Charged side chains are comfortable in water, so a binder that covers them has to offer something in return. That was the problem posed by this site on a bacterial DUF5678 domain-containing protein, where acidic loops lie beside arginines and a few aromatic and aliphatic side chains.

The target sequence: MVFRRGQKVEIFQRSQDESWEAYMDRFIGLHGIITDPDTAINDPDALVEVSLEGKGTHRLPQDCLRPIDG

The starting design, an 82-residue helical minibinder: NKEKEKEIKERFLEEYVGDLEDDIEKAKKYGVSEEYINNILDFVADHFAKKIAKKPSKKYIKQFNDMAAFHLNEALEKALSQ

Here is the predicted structure of the unmutated complex.
């Protein structure tokens, strides 16, 4: 999955990655905007920086994200 | 490697808390006690020190700030809700 800066995404599921923390369960269903995708392009294990609506910026594993608005 | 966990935890609390200064001051401004703030930082630092000691990864360093900021903001929101 390739993400781009400014792309709108949804946190649509819990990640299978070990970087998913229990408090992030509250993010499921929220929308956000990709603010730093570069590490995701070059490293499938890298976290993607997402500015979540009303919850600030978080670095999230890639498999919890899906594009919206496309 | 409990000594390693202790070293990593101390590093988080000494070196990486600086990135949280704005979040900490905001929490204090809205009435969250310094004791409660310190408990949050200790909890998060301990959590990630254990993860890094078990499996080193640079991504956990960045997540320390994210998790700490989240819990500080949650404490602030509780204080405001009265």

The binder's third helix lay across target Tyr23, Arg26, Phe27, Leu47 and Arg59, while its second helix and the following loop met target Glu18 and Glu21. Each design was made from the template, meaning the best design so far. All structures, and all gains or losses in binding, were computed rather than measured.

## Asp66Leu

Binder Asp66, on the third helix, formed a salt bridge with target Arg59 and hydrogen-bonded to its backbone. With leucine there, predicted affinity fell. The binder could no longer be placed reliably, probably because leucine can make neither polar interaction.

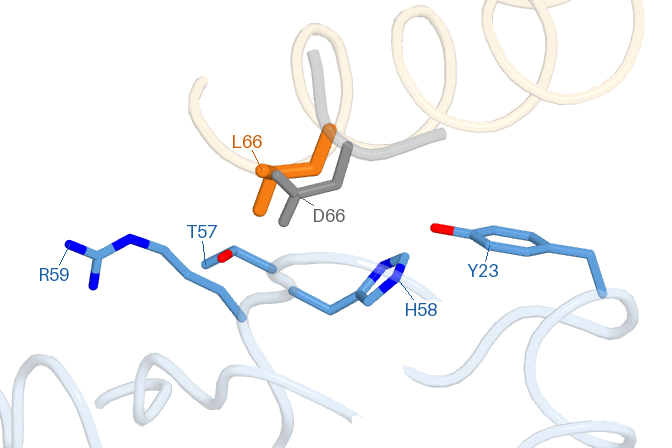
Asp66Leu near target His58 and Arg59, with the old side chain gray, the new one orange and target residues blue. Throughout, dashed lines are the polar contacts of just the one model drawn; the description keeps to bonds found in a majority of the models.

## Lys62Leu/Gln63Leu

Two leucines replaced binder Lys62, which rested against target Arg59, and binder Gln63, which touched target Leu47 and hydrogen-bonded to the Ser19 backbone. The pair was predicted to boost binding and entered the template.

Leu62 kept the Arg59 contact, Leu63 packed against Ser19 and Leu47, and binder Lys59 gained a hydrogen bond to the backbone of target Asp45. Burying more nonpolar surface may have outweighed the lost bond.

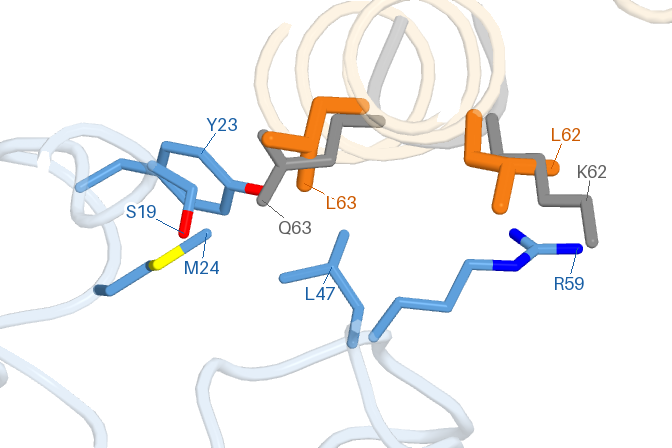
Lys62Leu/Gln63Leu beside target Ser19, Leu47 and Arg59.

## Phe48Lys

On the second helix, binder Phe48 leaned on target Glu21. Changing it to lysine made the design less likely to bind, by the model. Lys48 formed a salt bridge with Glu21, but binder Leu62 lost touch with target Arg59. The ion pair perhaps could not repay the loss of the ring's packing.

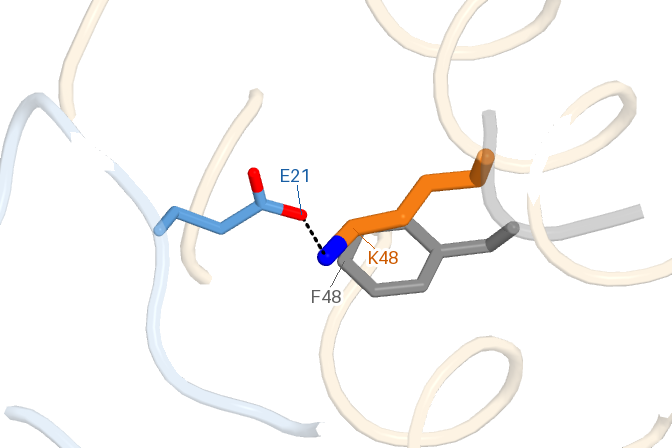
Phe48Lys next to target Glu21.

## His47Tyr/Asp66Arg/Met67His

This design altered binder His47, hydrogen-bonded to target Glu21; binder Asp66, paired with target Arg59; and binder Met67, lying against target Glu21 and Tyr23. Predicted affinity fell sharply, and no dependable complex emerged. Arginine facing arginine is a plausible cause, though any of the three mutations could have contributed.

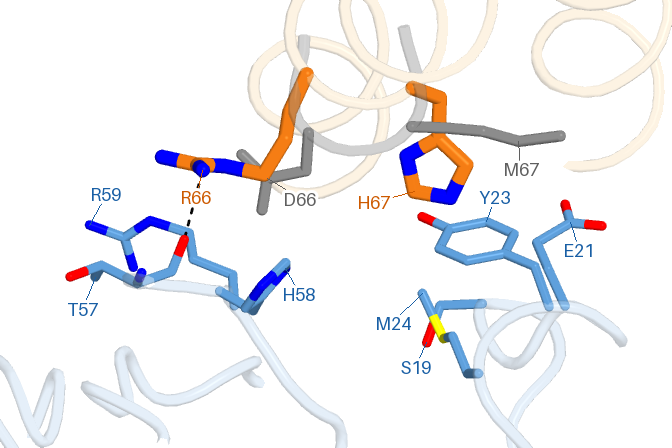
Asp66Arg and Met67His with target Glu21, Tyr23 and Arg59.

## Phe12Leu

Binder Phe12, in the first helix, had no lasting contact with the target. When it became leucine, predicted affinity rose, and the mutation was carried forward. Leu12 also stayed clear of the target, so the contacts do not explain the gain.

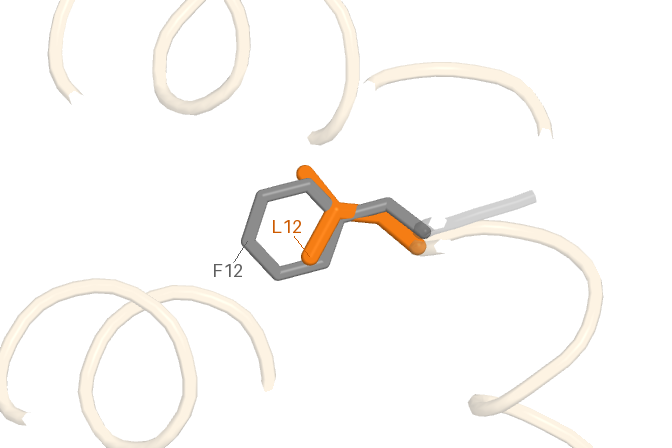
Phe12Leu, with no target residue near enough to draw.

## Leu62Pro

Proline replaced binder Leu62, the neighbor of target Arg59. The design was predicted to bind worse. Pro62 still met Arg59, but binder Lys59 lost its packing against target Leu47. Proline lacks the backbone NH that helices use for hydrogen bonding and may have distorted this turn.

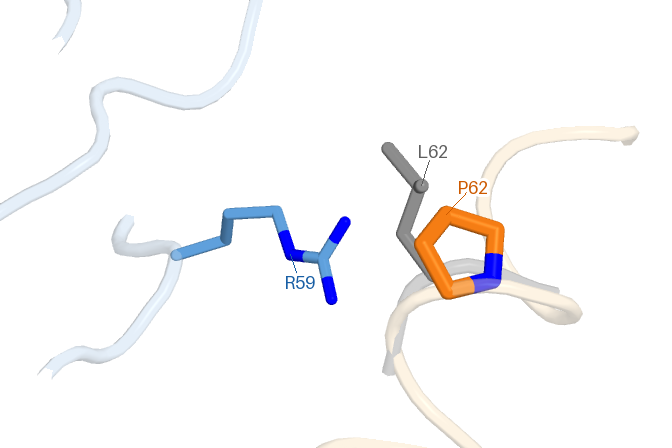
Leu62Pro beside target Arg59.

## Lys55His

From a binder loop, Lys55 formed a salt bridge with target Glu18. Histidine left predicted affinity about the same, and the template kept lysine. His55 only grazed Glu18, while binder Lys51 gained a hydrogen bond to that residue's backbone, possibly compensating.

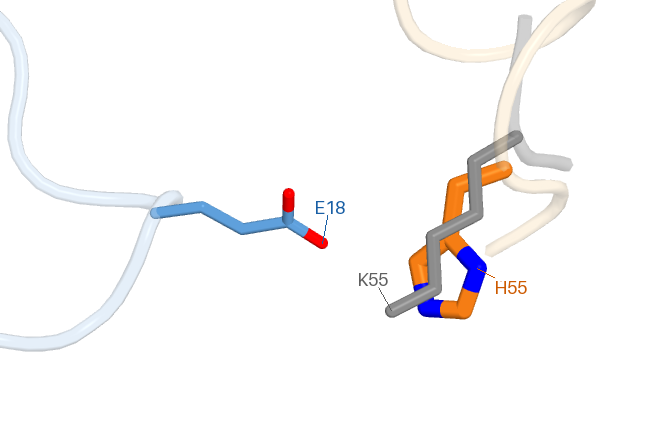
Lys55His near target Glu18.

## Asp66Tyr/Met67Tyr

Tyrosines replaced binder Asp66 and Met67, the respective partners of target Arg59 and Tyr23. Together they were predicted to diminish binding greatly.

Tyr66 touched target Glu49, Thr57, His58 and Arg59, hydrogen-bonding to Glu49 and Arg59, and Tyr67 lay against target Glu21 and Tyr23. The wider footprint apparently did not make up for the missing salt bridge or the added bulk.

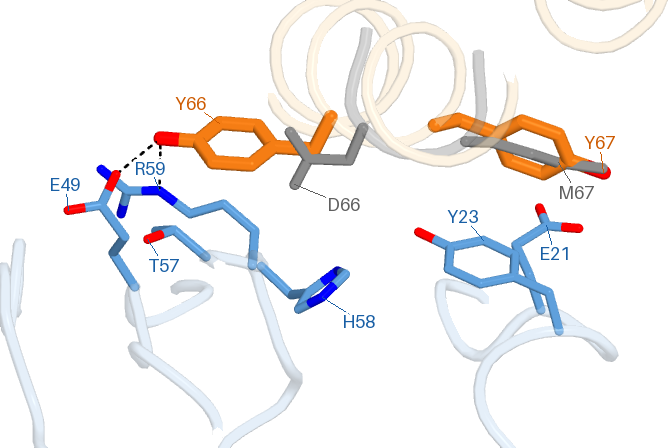
Asp66Tyr/Met67Tyr among target Tyr23, Glu49, His58 and Arg59.

## Leu62Ile/Asp66Asn/Phe70Leu

Before these mutations, binder Leu62 and Asp66 both met target Arg59, and binder Phe70 covered target Tyr23, Arg26 and Phe27. The model rated the design far less likely to bind and found no convincing placement for it. Although each swap looks conservative, together they removed a charge and an aromatic ring, and either loss may have mattered.

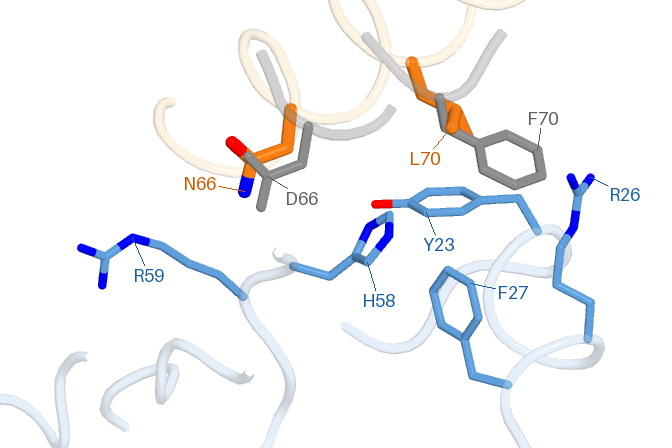
Asp66Asn and Phe70Leu with target Tyr23, Arg26, Phe27 and Arg59.

## Leu62Asp/Met67Phe

Binder Leu62, against target Arg59, became aspartate, and binder Met67, against target Tyr23, became phenylalanine. Predicted affinity fell steeply.

Asp62 made a salt bridge with Arg59 and Phe67 touched target Glu21 and Tyr23, but binder Phe70 lost target Phe27. A rigid ring at 67 might have displaced its neighbor one turn along the helix, though the aspartate could share the blame.

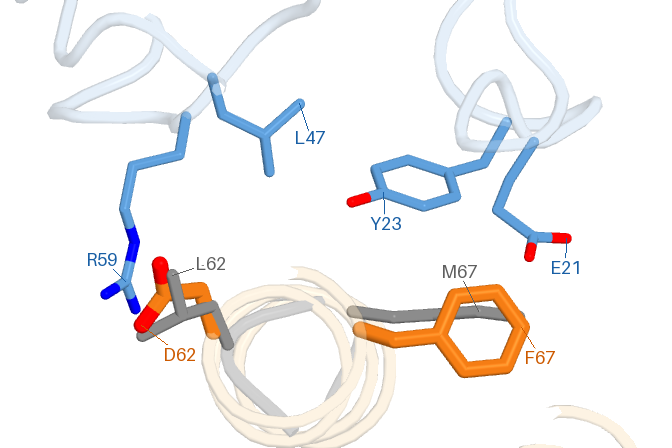
Leu62Asp/Met67Phe near target Glu21, Tyr23 and Arg59.

## Met67Ile

Here the only mutation was at binder Met67, which rested on target Tyr23. With isoleucine, the design was predicted to bind much worse, and its position on the target became uncertain. Both residues are nonpolar and similar in size, which suggests that this spot needs methionine's flexible, unbranched shape.

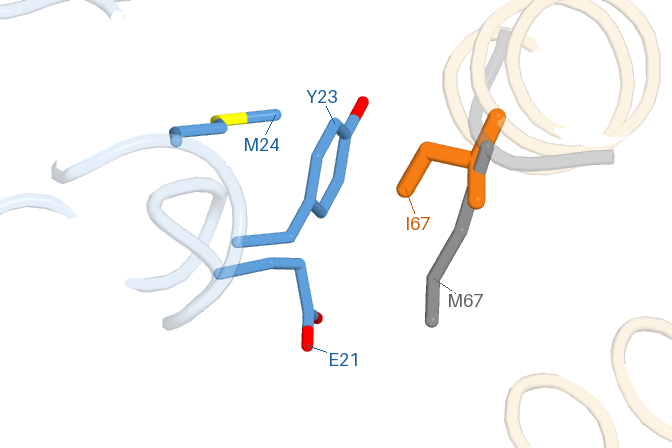
Met67Ile beside target Glu21, Tyr23 and Met24.

## Val17Phe/Val32Ile/Leu62Lys

Two binder valines with no persistent target contact were enlarged, and binder Leu62, next to target Arg59, reverted to lysine. The combination was predicted to diminish binding.

Phe17 and Ile32 remained off the interface, and Lys62 still touched Arg59. Adjacent positive charges may have been costly, but so might crowding within the binder.

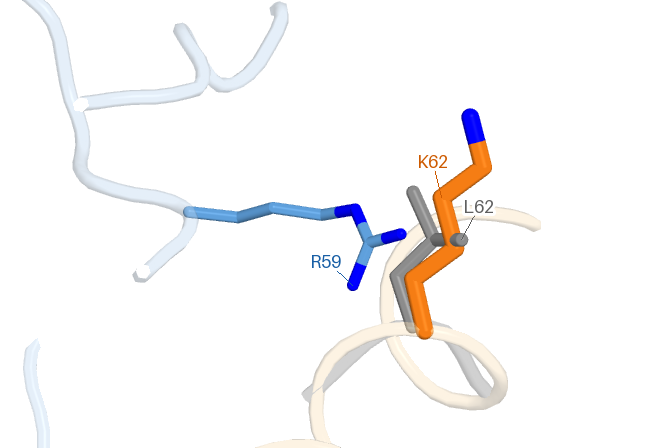
Leu62Lys next to target Arg59.

## Lys51Ile/Lys55Thr/Leu63Ile

Binder Lys51 and Lys55 formed salt bridges with target Glu21 and Glu18, respectively, and binder Leu63 sat against target Ser19 and Leu47. With all three mutated, predicted affinity fell.

Ile63 kept both partners, but Ile51 merely brushed Glu21 and Thr55 lost steady contact. Giving up two salt bridges to the acidic loop is a likely reason, although neither was tested alone here.

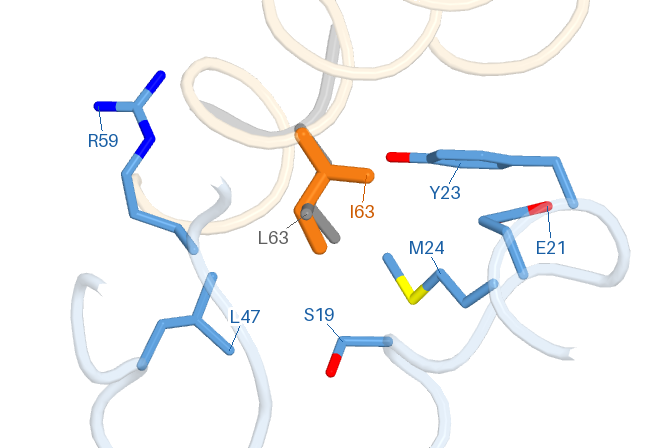
Leu63Ile among target Ser19, Tyr23, Met24 and Leu47.

## His47Lys

Lysine took the place of binder His47, which packed against target Glu21 and hydrogen-bonded to it. Binding became less likely, by the model. Lys47 did form a salt bridge with Glu21, but binder Lys51 already supplied one, so a second may have been worth less than the compact ring.

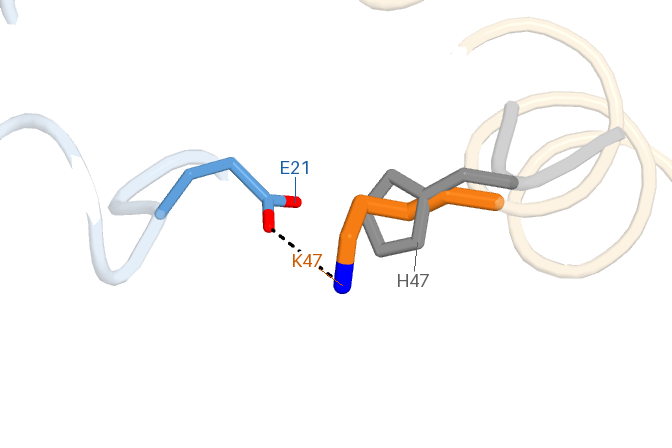
His47Lys beside target Glu21.

## Lys26Glu/Ser57Lys/Asn65Val

Of these binder residues, Lys26 and Ser57 had no regular target contact, and Asn65 just skimmed target Arg59. The design was predicted to bind better and became the template.

Binder Lys57 and Lys59 both gained salt bridges to target Asp45, and binder Lys51 hydrogen-bonded to the backbone of target Glu18. Glu26 stayed off the interface and Val65 at its edge. The contacts point to Lys57, but the gain belongs to the three mutations together.

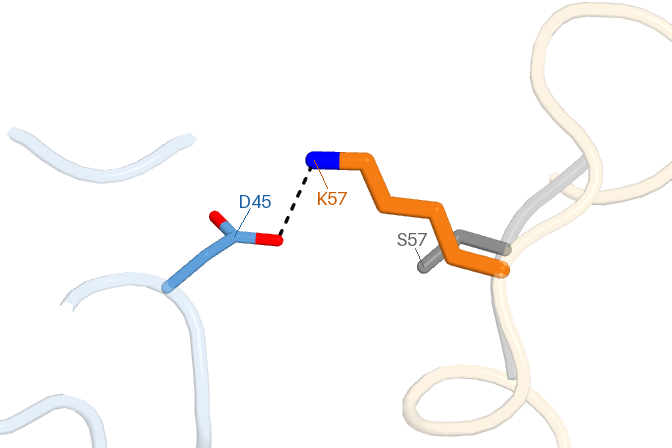
Ser57Lys near target Asp45.

## Ile52Leu

Binder Ile52, a second-helix residue with no stable target contact, became leucine. Predicted affinity held roughly level, and the template was unchanged. Leu52 did not engage the target either, and the fold presumably accommodated both isomers.

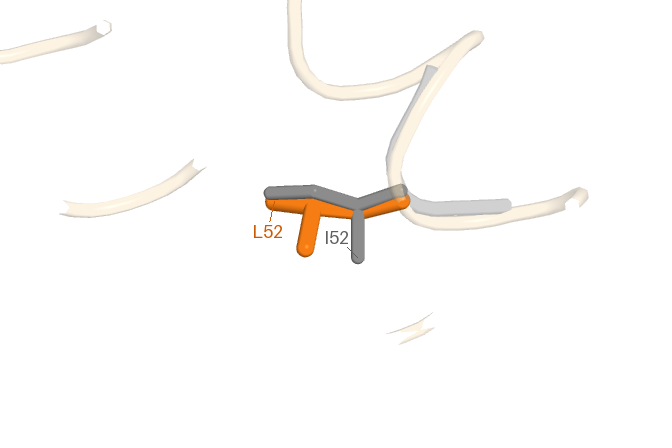
Ile52Leu, with no target residue within drawing range.

## Lys59Glu/Leu62Phe/Phe70Met

Binder Lys59 bridged target Asp17 and Asp45, binder Leu62 touched target Arg59, and binder Phe70 covered target Tyr23, Arg26 and Phe27. Mutating the three was predicted to diminish binding severely.

Glu59 lost both salt bridges and sat near the like charge of target Asp43, while binder Lys57 let go of Asp45. Phe62 still met Arg59, and Met70 exchanged target Phe27 for His58. Charge reversal is the likeliest culprit, though the other mutations may have added to it.

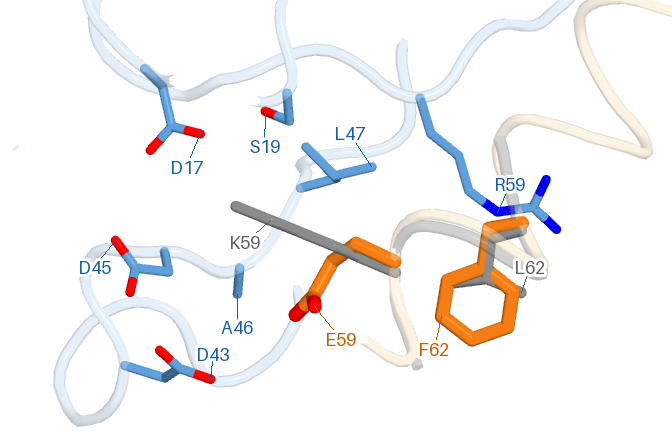
Lys59Glu and Leu62Phe with target Asp17, Asp43, Asp45 and Arg59.

## What the predictions favor

The best design combined Phe12Leu/Lys26Glu/Ser57Lys/Lys62Leu/Gln63Leu/Asn65Val. It was predicted to bind far better than the start, with a confidently modelled interface.

Its sequence: NKEKEKEIKERLLEEYVGDLEDDIEEAKKYGVSEEYINNILDFVADHFAKKIAKKPKKKYILLFVDMAAFHLNEALEKALSQ

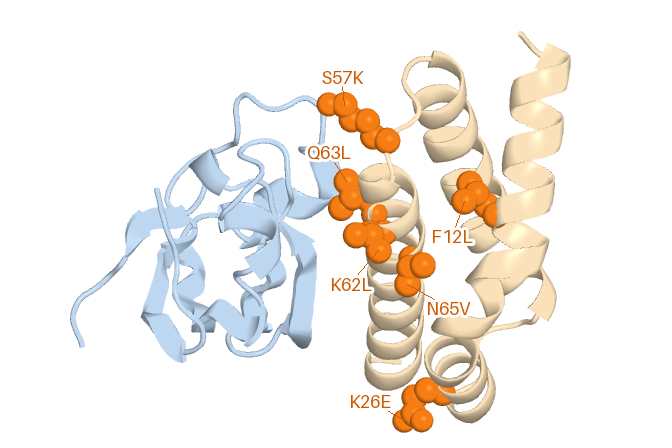
The final complex, with the target pale blue, the binder pale orange and side chains that differ from the start as orange spheres.

The predictions favor an interface carried by the binder's third helix. The clearest preferences, each supported by a single mutation, are aspartate at 66 to pair with target Arg59 and methionine at 67 to fit against target Tyr23. Evidence from combined mutations supports leucines at 62 and 63, against target Arg59 and Leu47, and phenylalanine at 70 over target Tyr23, Arg26 and Phe27. Binder Glu74 paired with target Arg26 but was never varied.

Around that core, the model favors lysines at binder positions 51, 57 and 59, facing the target's acidic loops, while position 55 tolerated histidine. It prefers the rings of binder His47 and Phe48 to extra lysines beside target Glu21, and leucine to phenylalanine at binder position 12, away from the interface.

The predictions argue against removing the binder's charge at 66, placing a branched or aromatic side chain at 67, putting proline at 62, or pointing an acid from 59 toward the target's aspartates. A new salt bridge was no guarantee of better predicted binding when it came at the cost of a side chain that already fitted.